The target was elongation factor 1-beta from unclassified archaea.

Target sequence: MSEVIISFRIMPESTDTDMEKLRERAETIISKAGEIGKVEIQPVAFGLKAIIIHAVMDESKGSPDNVEEELNQLEEVNRAEIIDVRRTVDI

Starting minibinder sequence: SRLRRRLRRILKKQDPPVAAIIRAAVRGQMPFNKEELVEYLVENANFTPEEVRELIEIFEEFVREDPNNETYRSLLEVFRRLLERLEEEQQ

Modelled complex:
């Protein structure tokens, strides 16, 4: 049994994007594959903000890449990407 | 379009936040000050001068196709200033 912490960064299409709604939609997609841990809003530049979502996923159950792809299909998303993968220590 | 594909290819080599900033600017979905964007790109982007020359060519064509598009003209000026900055560093 292996759990990993996957960190997703989600960049919106516009400075006018409803960030609360985008966060909810992103959480819904990620929750199908794992458990949401921490969510952060990170200023980037020029009024754009990113959402960082840290999730615990079972390494054996699926691909975080499929989640990343689904996030990129959202119309409000400029770019979603996995920015960090950390293993939790197995017993 | 063909110009948009060339642009995407060049941007694919950049750190994703840099690429997202430029994509949002090109789409008119992110207001920017030209001088601030030049400084941001000098500090954060990793374009070669050759890539910036290609960006200038792309945006010269965008401006020819749509001469009243203030965003394309502003981005053309940004990339011209960026090239000047990169060439100064090569002294």
């Amino acid at each position: 049994m292996s759990e990993v912490i996957i960190s997703f960064r989600i960049m919106p299409e516009s400075t006018d994007t409803d960030m609360e709604k985008l966060r909810e939609r992103a959480e819904t997609i990620i929750s199908k594959a794992g458990e949401i841990g921490k969510v952060e809003i990170q200023p980037v530049a020029f009024g754009l903000k990113a959402i960082i979502i840290h999730a615990v996923m079972d390494e054996s159950k699926g691909s975080p890449d499929n989640v990343e792809e689904e996030l990129n299909q959202l119309e409000e998303v400029n770019r979603a990407e996995i920015i960090d993968v950390r293993r939790t220590v197995d017993i | 379009s063909r110009l948009r594909r060339r642009l995407r290819r060049i941007l694919k080599k950049q750190d994703p936040p840099v690429a997202a900033i430029i994509r949002a600017a090109v789409r008119g979905q992110m207001p920017f000050n030209k001088e601030e964007l030049v400084e941001y790109l000098v500090e954060n982007a990793n374009f070669t001068p050759e890539e910036v020359r290609e960006l200038i060519e792309i945006f010269e064509e965008f401006v020819r196709e749509d001469p009243n598009n203030e965003t394309y003209r502003s981005l053309l000026e940004v990339f011209r200033r960026l090239l000047e900055r990169l060439e100064e560093e090569q002294q």

Every structure described here, and every verdict on whether a substitution strengthened, weakened or maintained binding, came from computation rather than measurement.

## Candidate 1: L37M

The substitution L37M, in helix 3 of the binder, outperformed the starting design in silico. Leucine and methionine both lay against target F46, but with methionine present, binder I21 also reached target V44. The longer, more flexible side chain may have let the binder settle more comfortably around the aromatic ring. This candidate became the parent, the design on which further substitutions were made.

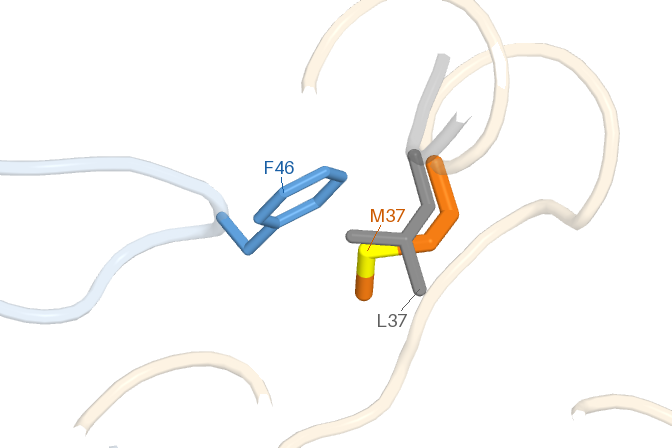
L37M beside target F46, with the old side chain in gray, the new one in orange and the target in blue. Only one of the repeated predictions is pictured each time, with dashes for its possible hydrogen bonds; the description keeps to bonds found in a majority of the models.

## Candidate 2: A20M

In helix 2, A20M ranked lower than the parent and was dropped. The alanine had rested against target M11 while its backbone formed a hydrogen bond with target N78. With methionine, the binder could not be placed reliably on the target, suggesting that a long nonpolar side chain was a poor match for this partly polar spot.

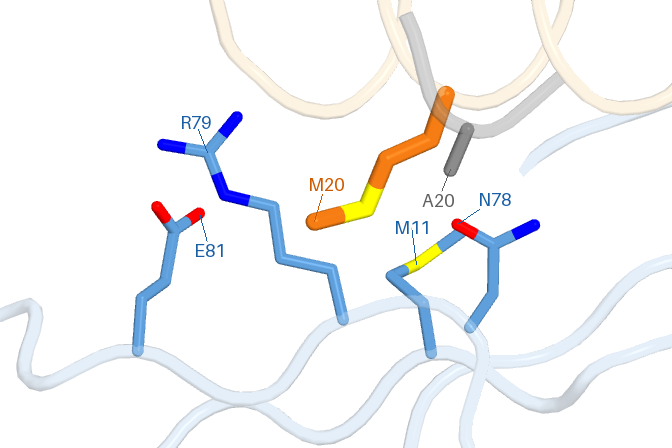
A20M with target M11, N78, R79 and E81.

## Candidate 3: P16V/A20Q/E51Q

The combination P16V/A20Q/E51Q was favored by the calculation. In helix 2, P16 had touched target E81, whereas valine leaned on target R79. Q20 exchanged alanine's contacts for a hydrogen bond to the backbone of target P12 and packing against target L48 and N78. Position 51, in helix 4, had no lasting contact in either form.

Nearby, binder D15 gained a salt bridge with target R9, though it also approached the like charge of target E81, and binder P17 reached target M11. Binder I21 lost touch with target V44 and A45, and binder R23 lost its hydrogen bond to target N78. Glutamine's amide plausibly supplied polar interactions that methionine could not, but no single substitution could be credited. All three were carried forward.

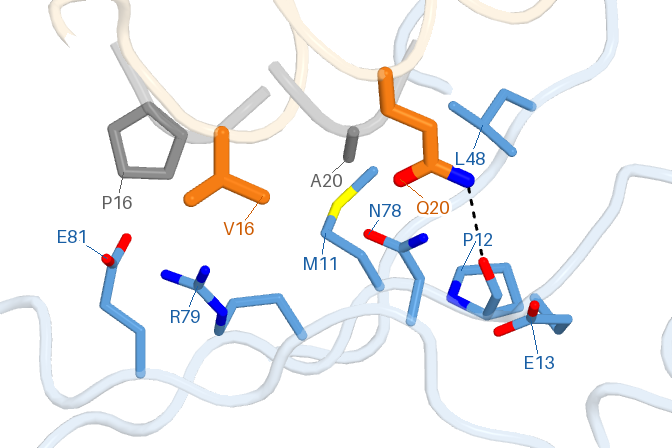
A20Q and P16V among target M11, P12, L48, N78, R79 and E81.

## Candidate 4: M37Q

M37Q underperformed the parent by a wide margin in silico. Methionine had covered part of target F46, and the glutamine variant yielded no trustworthy model of the complex. The two side chains have similar reach, so the likely problem was a polar amide where the ring needed a hydrophobic neighbor. M37 stayed.

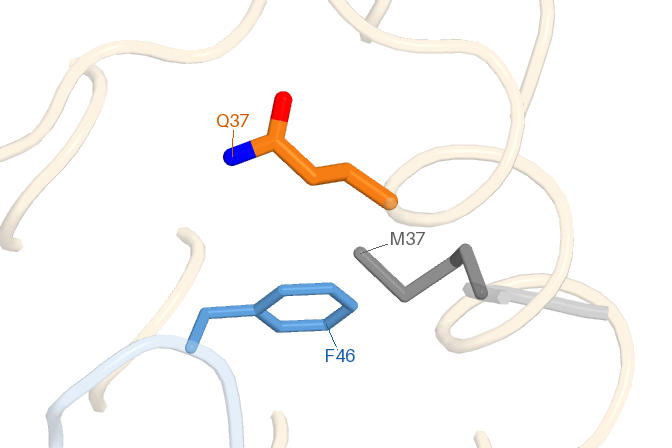
M37Q next to target F46.

## Candidate 5: Q20A/M30K/M37L

Q20A/M30K/M37L, two reversions plus a new lysine in a loop, was strongly disfavored by the calculation and discarded. In the parent, Q20 had bonded to the backbone of target P12, and both methionines had touched target F46. The variant's binding arrangement was uncertain. Losing the amide, bringing a charge near the ring and reshaping position 37 could each have contributed.

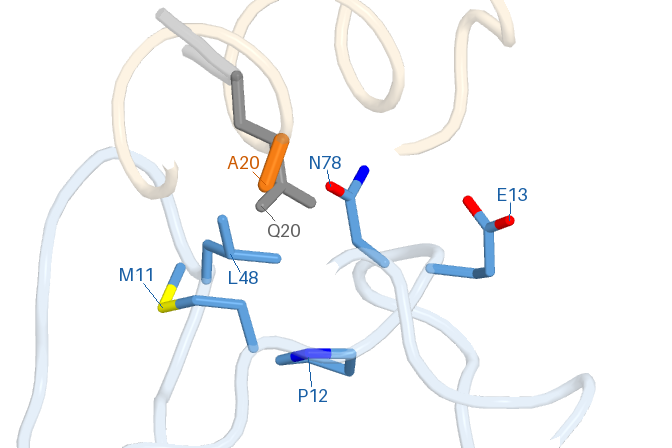
Q20A with target M11, P12, E13, L48 and N78.

## Candidate 6: M37L

On its own, the reversion M37L was expected to reduce affinity. Leucine still met target F46, as methionine had, so the contacts alone did not explain the difference. The result agreed with the first comparison of these residues, and methionine was retained. The penalty was smaller than for glutamine, consistent with hydrophobic character mattering most here and shape refining the fit.

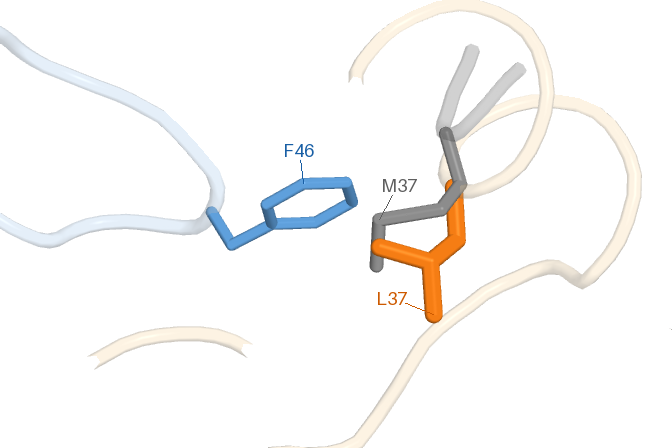
M37L alongside target F46.

## Candidate 7: A24L

A24L, in helix 2, was expected to enhance affinity. Alanine had made no persistent contact, while leucine reached target S14 and L48. Binder V16 also picked up target M11, and binder Q20 added hydrogen bonds to target N78 and the backbone of target E13. The larger hydrophobic side chain probably filled unused space beside target L48 and may have steadied the helix. This candidate became the parent.

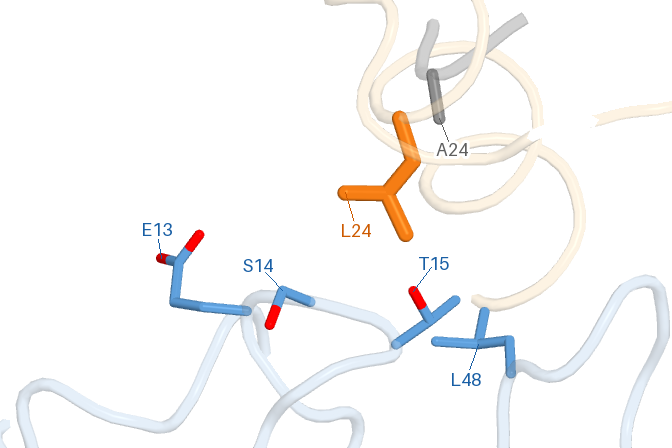
A24L with target E13, S14, T15 and L48.

## Candidate 8: I10V

Shortening a helix 1 side chain with I10V left the ranking essentially unchanged. Neither residue engaged the target steadily. Three recently acquired contacts disappeared: binder V16 with target M11, binder Q20 with the backbone of target E13, and binder L24 with target S14. Their loss without an evident cost suggested that they contributed little. The parent kept I10.

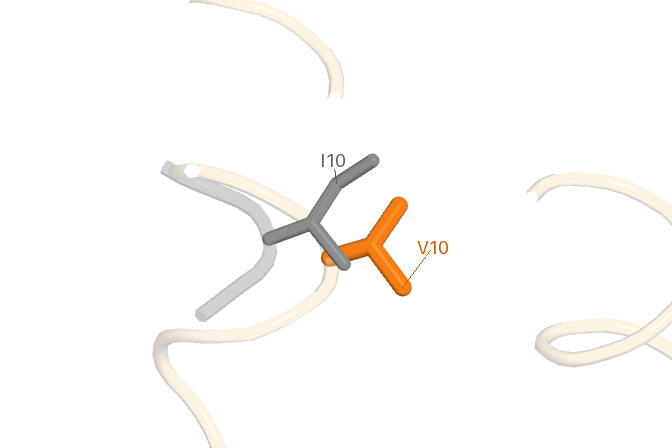
I10V, with no target residue near enough to be drawn.

## Candidate 9: R23L

The helix 2 substitution R23L ranked higher than the parent and was adopted. By this stage the arginine only grazed target N78, and leucine had no consistent partner on the target. The same three contacts that had vanished with I10V were lost again, so contacts did not account for the gain. One possibility was relief of charge repulsion, since R23 had sat near target R79 in the starting design.

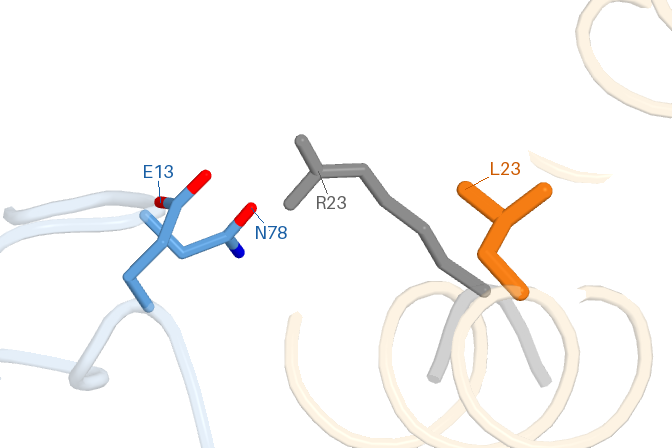
R23L near target E13 and N78.

## Candidate 10: V16L

With V16L, the design ranked far lower. Valine had nestled against target R79 and E81; leucine instead met target M11 and R79, and binder Q20 lost its hydrogen bond to target N78. The extra reach may have nudged helix 2 out of position, disturbing a polar interaction one turn away. Valine was kept.

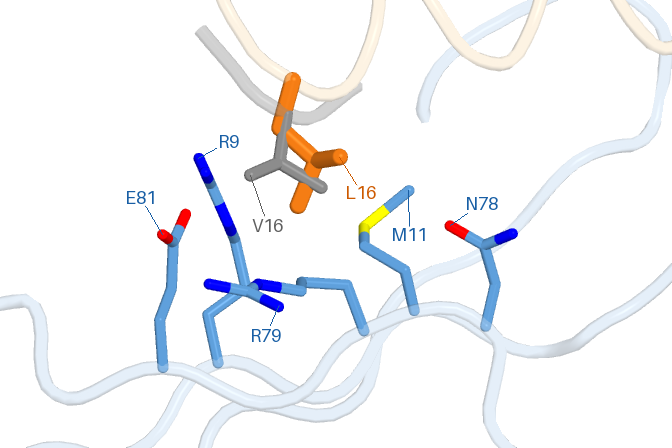
V16L among target R9, M11, N78, R79 and E81.

## Candidate 11: R4M/E35D/F47L

R4M/E35D/F47L performed on a par with the parent in silico. These binder positions lay in helix 1, helix 3 and a loop, respectively, and none held a stable contact with the target before or after substitution. That probably explained the neutral result, and the set was not carried forward.

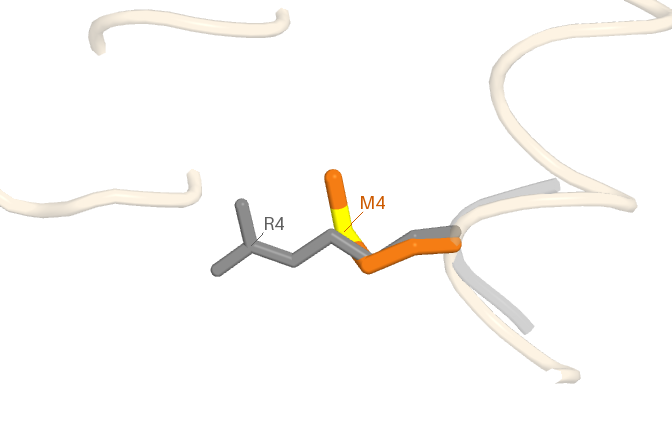
R4M, with no target residue within drawing range.

## Candidate 12: Y40D

The calculation heavily disfavored Y40D, in helix 3. Tyrosine had lain against target A45 and F46, and with aspartate no dependable bound structure emerged. A short, charged side chain would both remove the broad aromatic surface and be costly to bury against these nonpolar residues, which likely explained the drop. Y40 remained.

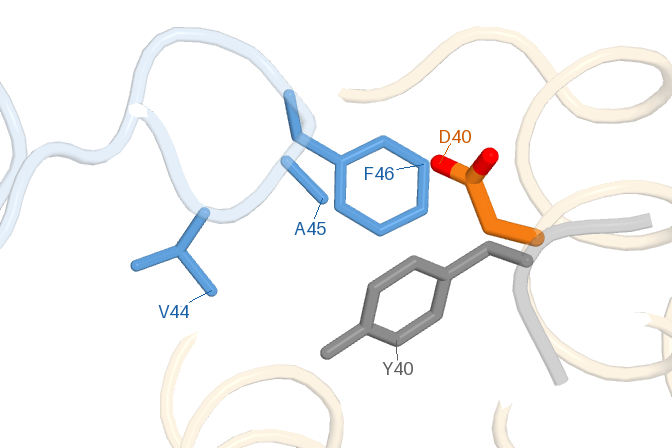
Y40D facing target V44, A45 and F46.

## Candidate 13: A19G

A19G was expected to leave affinity about where it was. Although position 19 belonged to helix 2, neither alanine nor glycine maintained contact with the target. Glycine often destabilizes helices, but no clear cost appeared here. The parent was left as it stood.

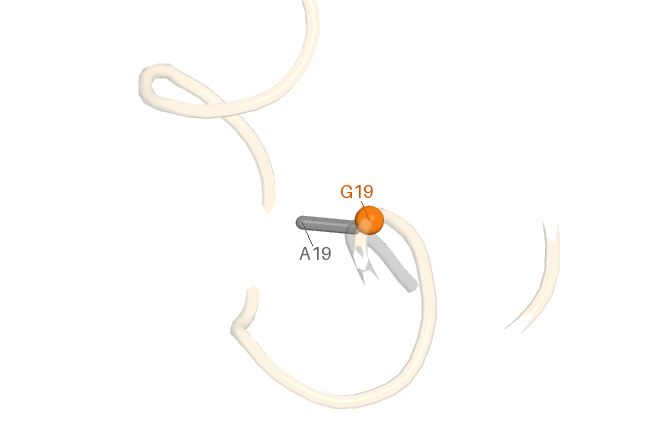
A19G, with no target residue close enough to appear.

## Candidate 14: Q20N

Q20N was expected to reduce affinity sharply and was rejected. Glutamine had hydrogen-bonded to the target's P12 backbone and N78 while fitting against target L48 and N78; the asparagine variant could not be positioned with any certainty. Asparagine carries the same amide on a chain one carbon shorter. It may have fallen short of these partners and left polar atoms unsatisfied, a burden the original alanine would not have imposed.

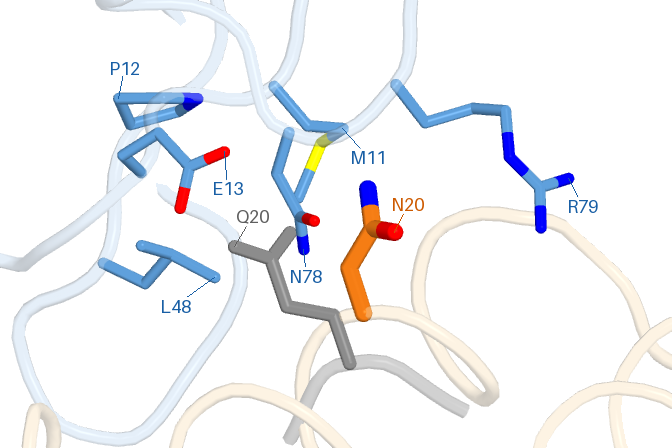
Q20N with target M11, P12, E13, L48, N78 and R79.

## Candidate 15: I21W/L24F/Y40L

The triple substitution I21W/L24F/Y40L greatly underperformed in silico. In the parent, I21 had contacted target F46 and L48, L24 had met target L48, and Y40 had covered target A45 and F46. Although all the replacements were hydrophobic, the model gave no convincing binding mode. Crowding by the new rings on helix 2 or loss of the ring on helix 3 could have been responsible, but their effects were not separated. None was kept.

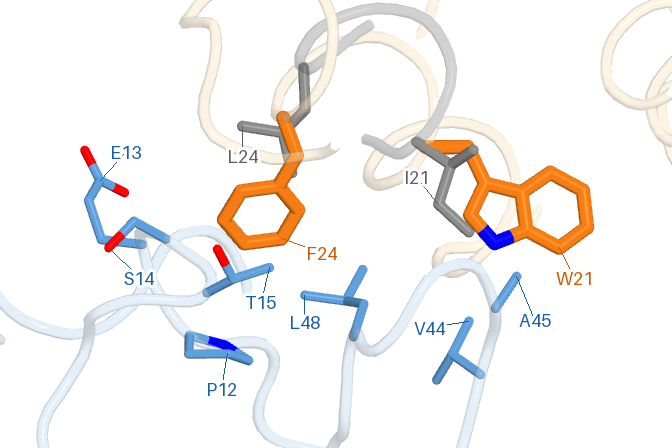
I21W and L24F with target residues including P12, S14, V44, A45 and L48.

## Candidate 16: P17E/Q20A/E70K

P17E/Q20A/E70K ranked far below the parent and was set aside. P17 had sat against target R9 and M11, Q20 had supplied hydrogen bonds, and E70, in helix 5, had no regular target contact. The new complex was too uncertain to interpret. Q20A had also appeared in candidate 5, which cast suspicion on it, but that reversion was never tested alone.

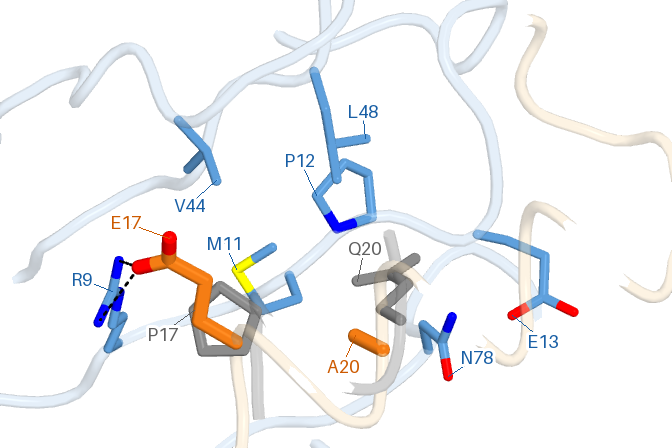
Q20A and P17E with target residues including R9, M11, P12, L48 and N78.

## Candidate 17: D15E/P31K/M37E

A large loss of affinity was expected for D15E/P31K/M37E, and the parent was retained. Of the two loop residues, D15 had formed a salt bridge with target R9 and P31 had only brushed target F46, while M37 in helix 3 had packed against that ring. No reliable placement was found for the variant. A charge at position 37 was a plausible cause, given the result with glutamine, though the other substitutions may have shared the blame.

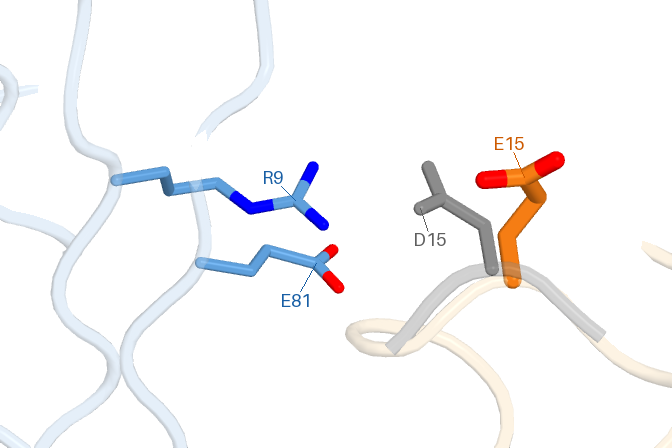
D15E beside target R9 and E81.

## Candidate 18: I58V

I58V, in helix 4, was neither favored nor disfavored by the calculation. Neither side chain had a sustained contact with the target, and the binder apparently tolerated the loss of a methyl group there. The substitution was not adopted.

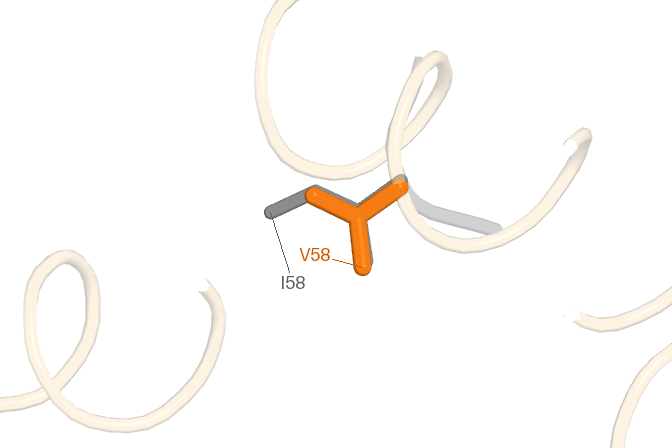
I58V, with no target residue close enough to show.

## The resulting design

The best design overall was candidate 9, which carried P16V/A20Q/R23L/A24L/L37M/E51Q and far outperformed the starting minibinder in silico. Its interface was predicted with confidence.

Final sequence: SRLRRRLRRILKKQDVPVAQIILLAVRGQMPFNKEEMVEYLVENANFTPEQVRELIEIFEEFVREDPNNETYRSLLEVFRRLLERLEEEQQ

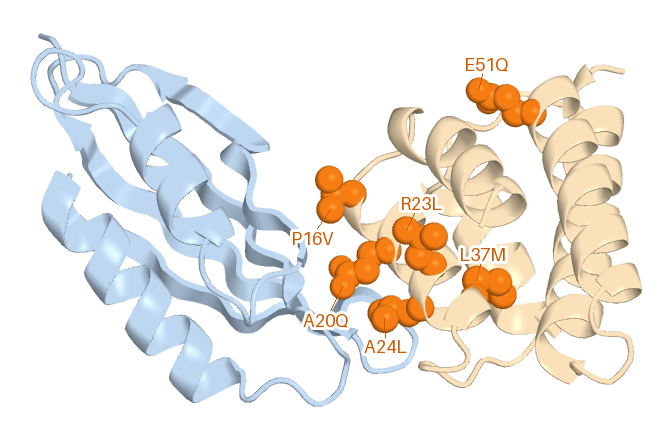
The whole final complex, with the target in pale blue, the binder in pale orange and the side chains that differ from the start as orange spheres.

## What the predictions favored

The predictions favored a largely hydrophobic enclosure for target F46, formed by binder I21, M30, F32, M37 and Y40, with E36 also touching the ring. At position 37, methionine ranked above leucine, and glutamine fared very poorly. At position 40, tyrosine was much preferred to aspartate. Beside this cluster, leucine at position 24 reached target L48, which alanine had not.

The rest of the modelled interface appeared to depend on side chains of the right length. Binder position 20 was best served by glutamine, whose reach suited the target's P12 backbone and N78, and position 16 by a compact valine against target R79 and E81. Binder P17 lay on target R9 and M11, and binder D15 paired with target R9, although neither was varied alone. At position 23, leucine was preferred to arginine despite making no steady contact.

The calculations argued against polar or charged replacements for the hydrophobic residues around target F46, methionine or asparagine at binder position 20, and leucine at position 16. Large aromatic residues at positions 21 and 24 were also suspect, though tested only in combination. Substitutions confined to positions away from the interface generally made little difference to predicted binding.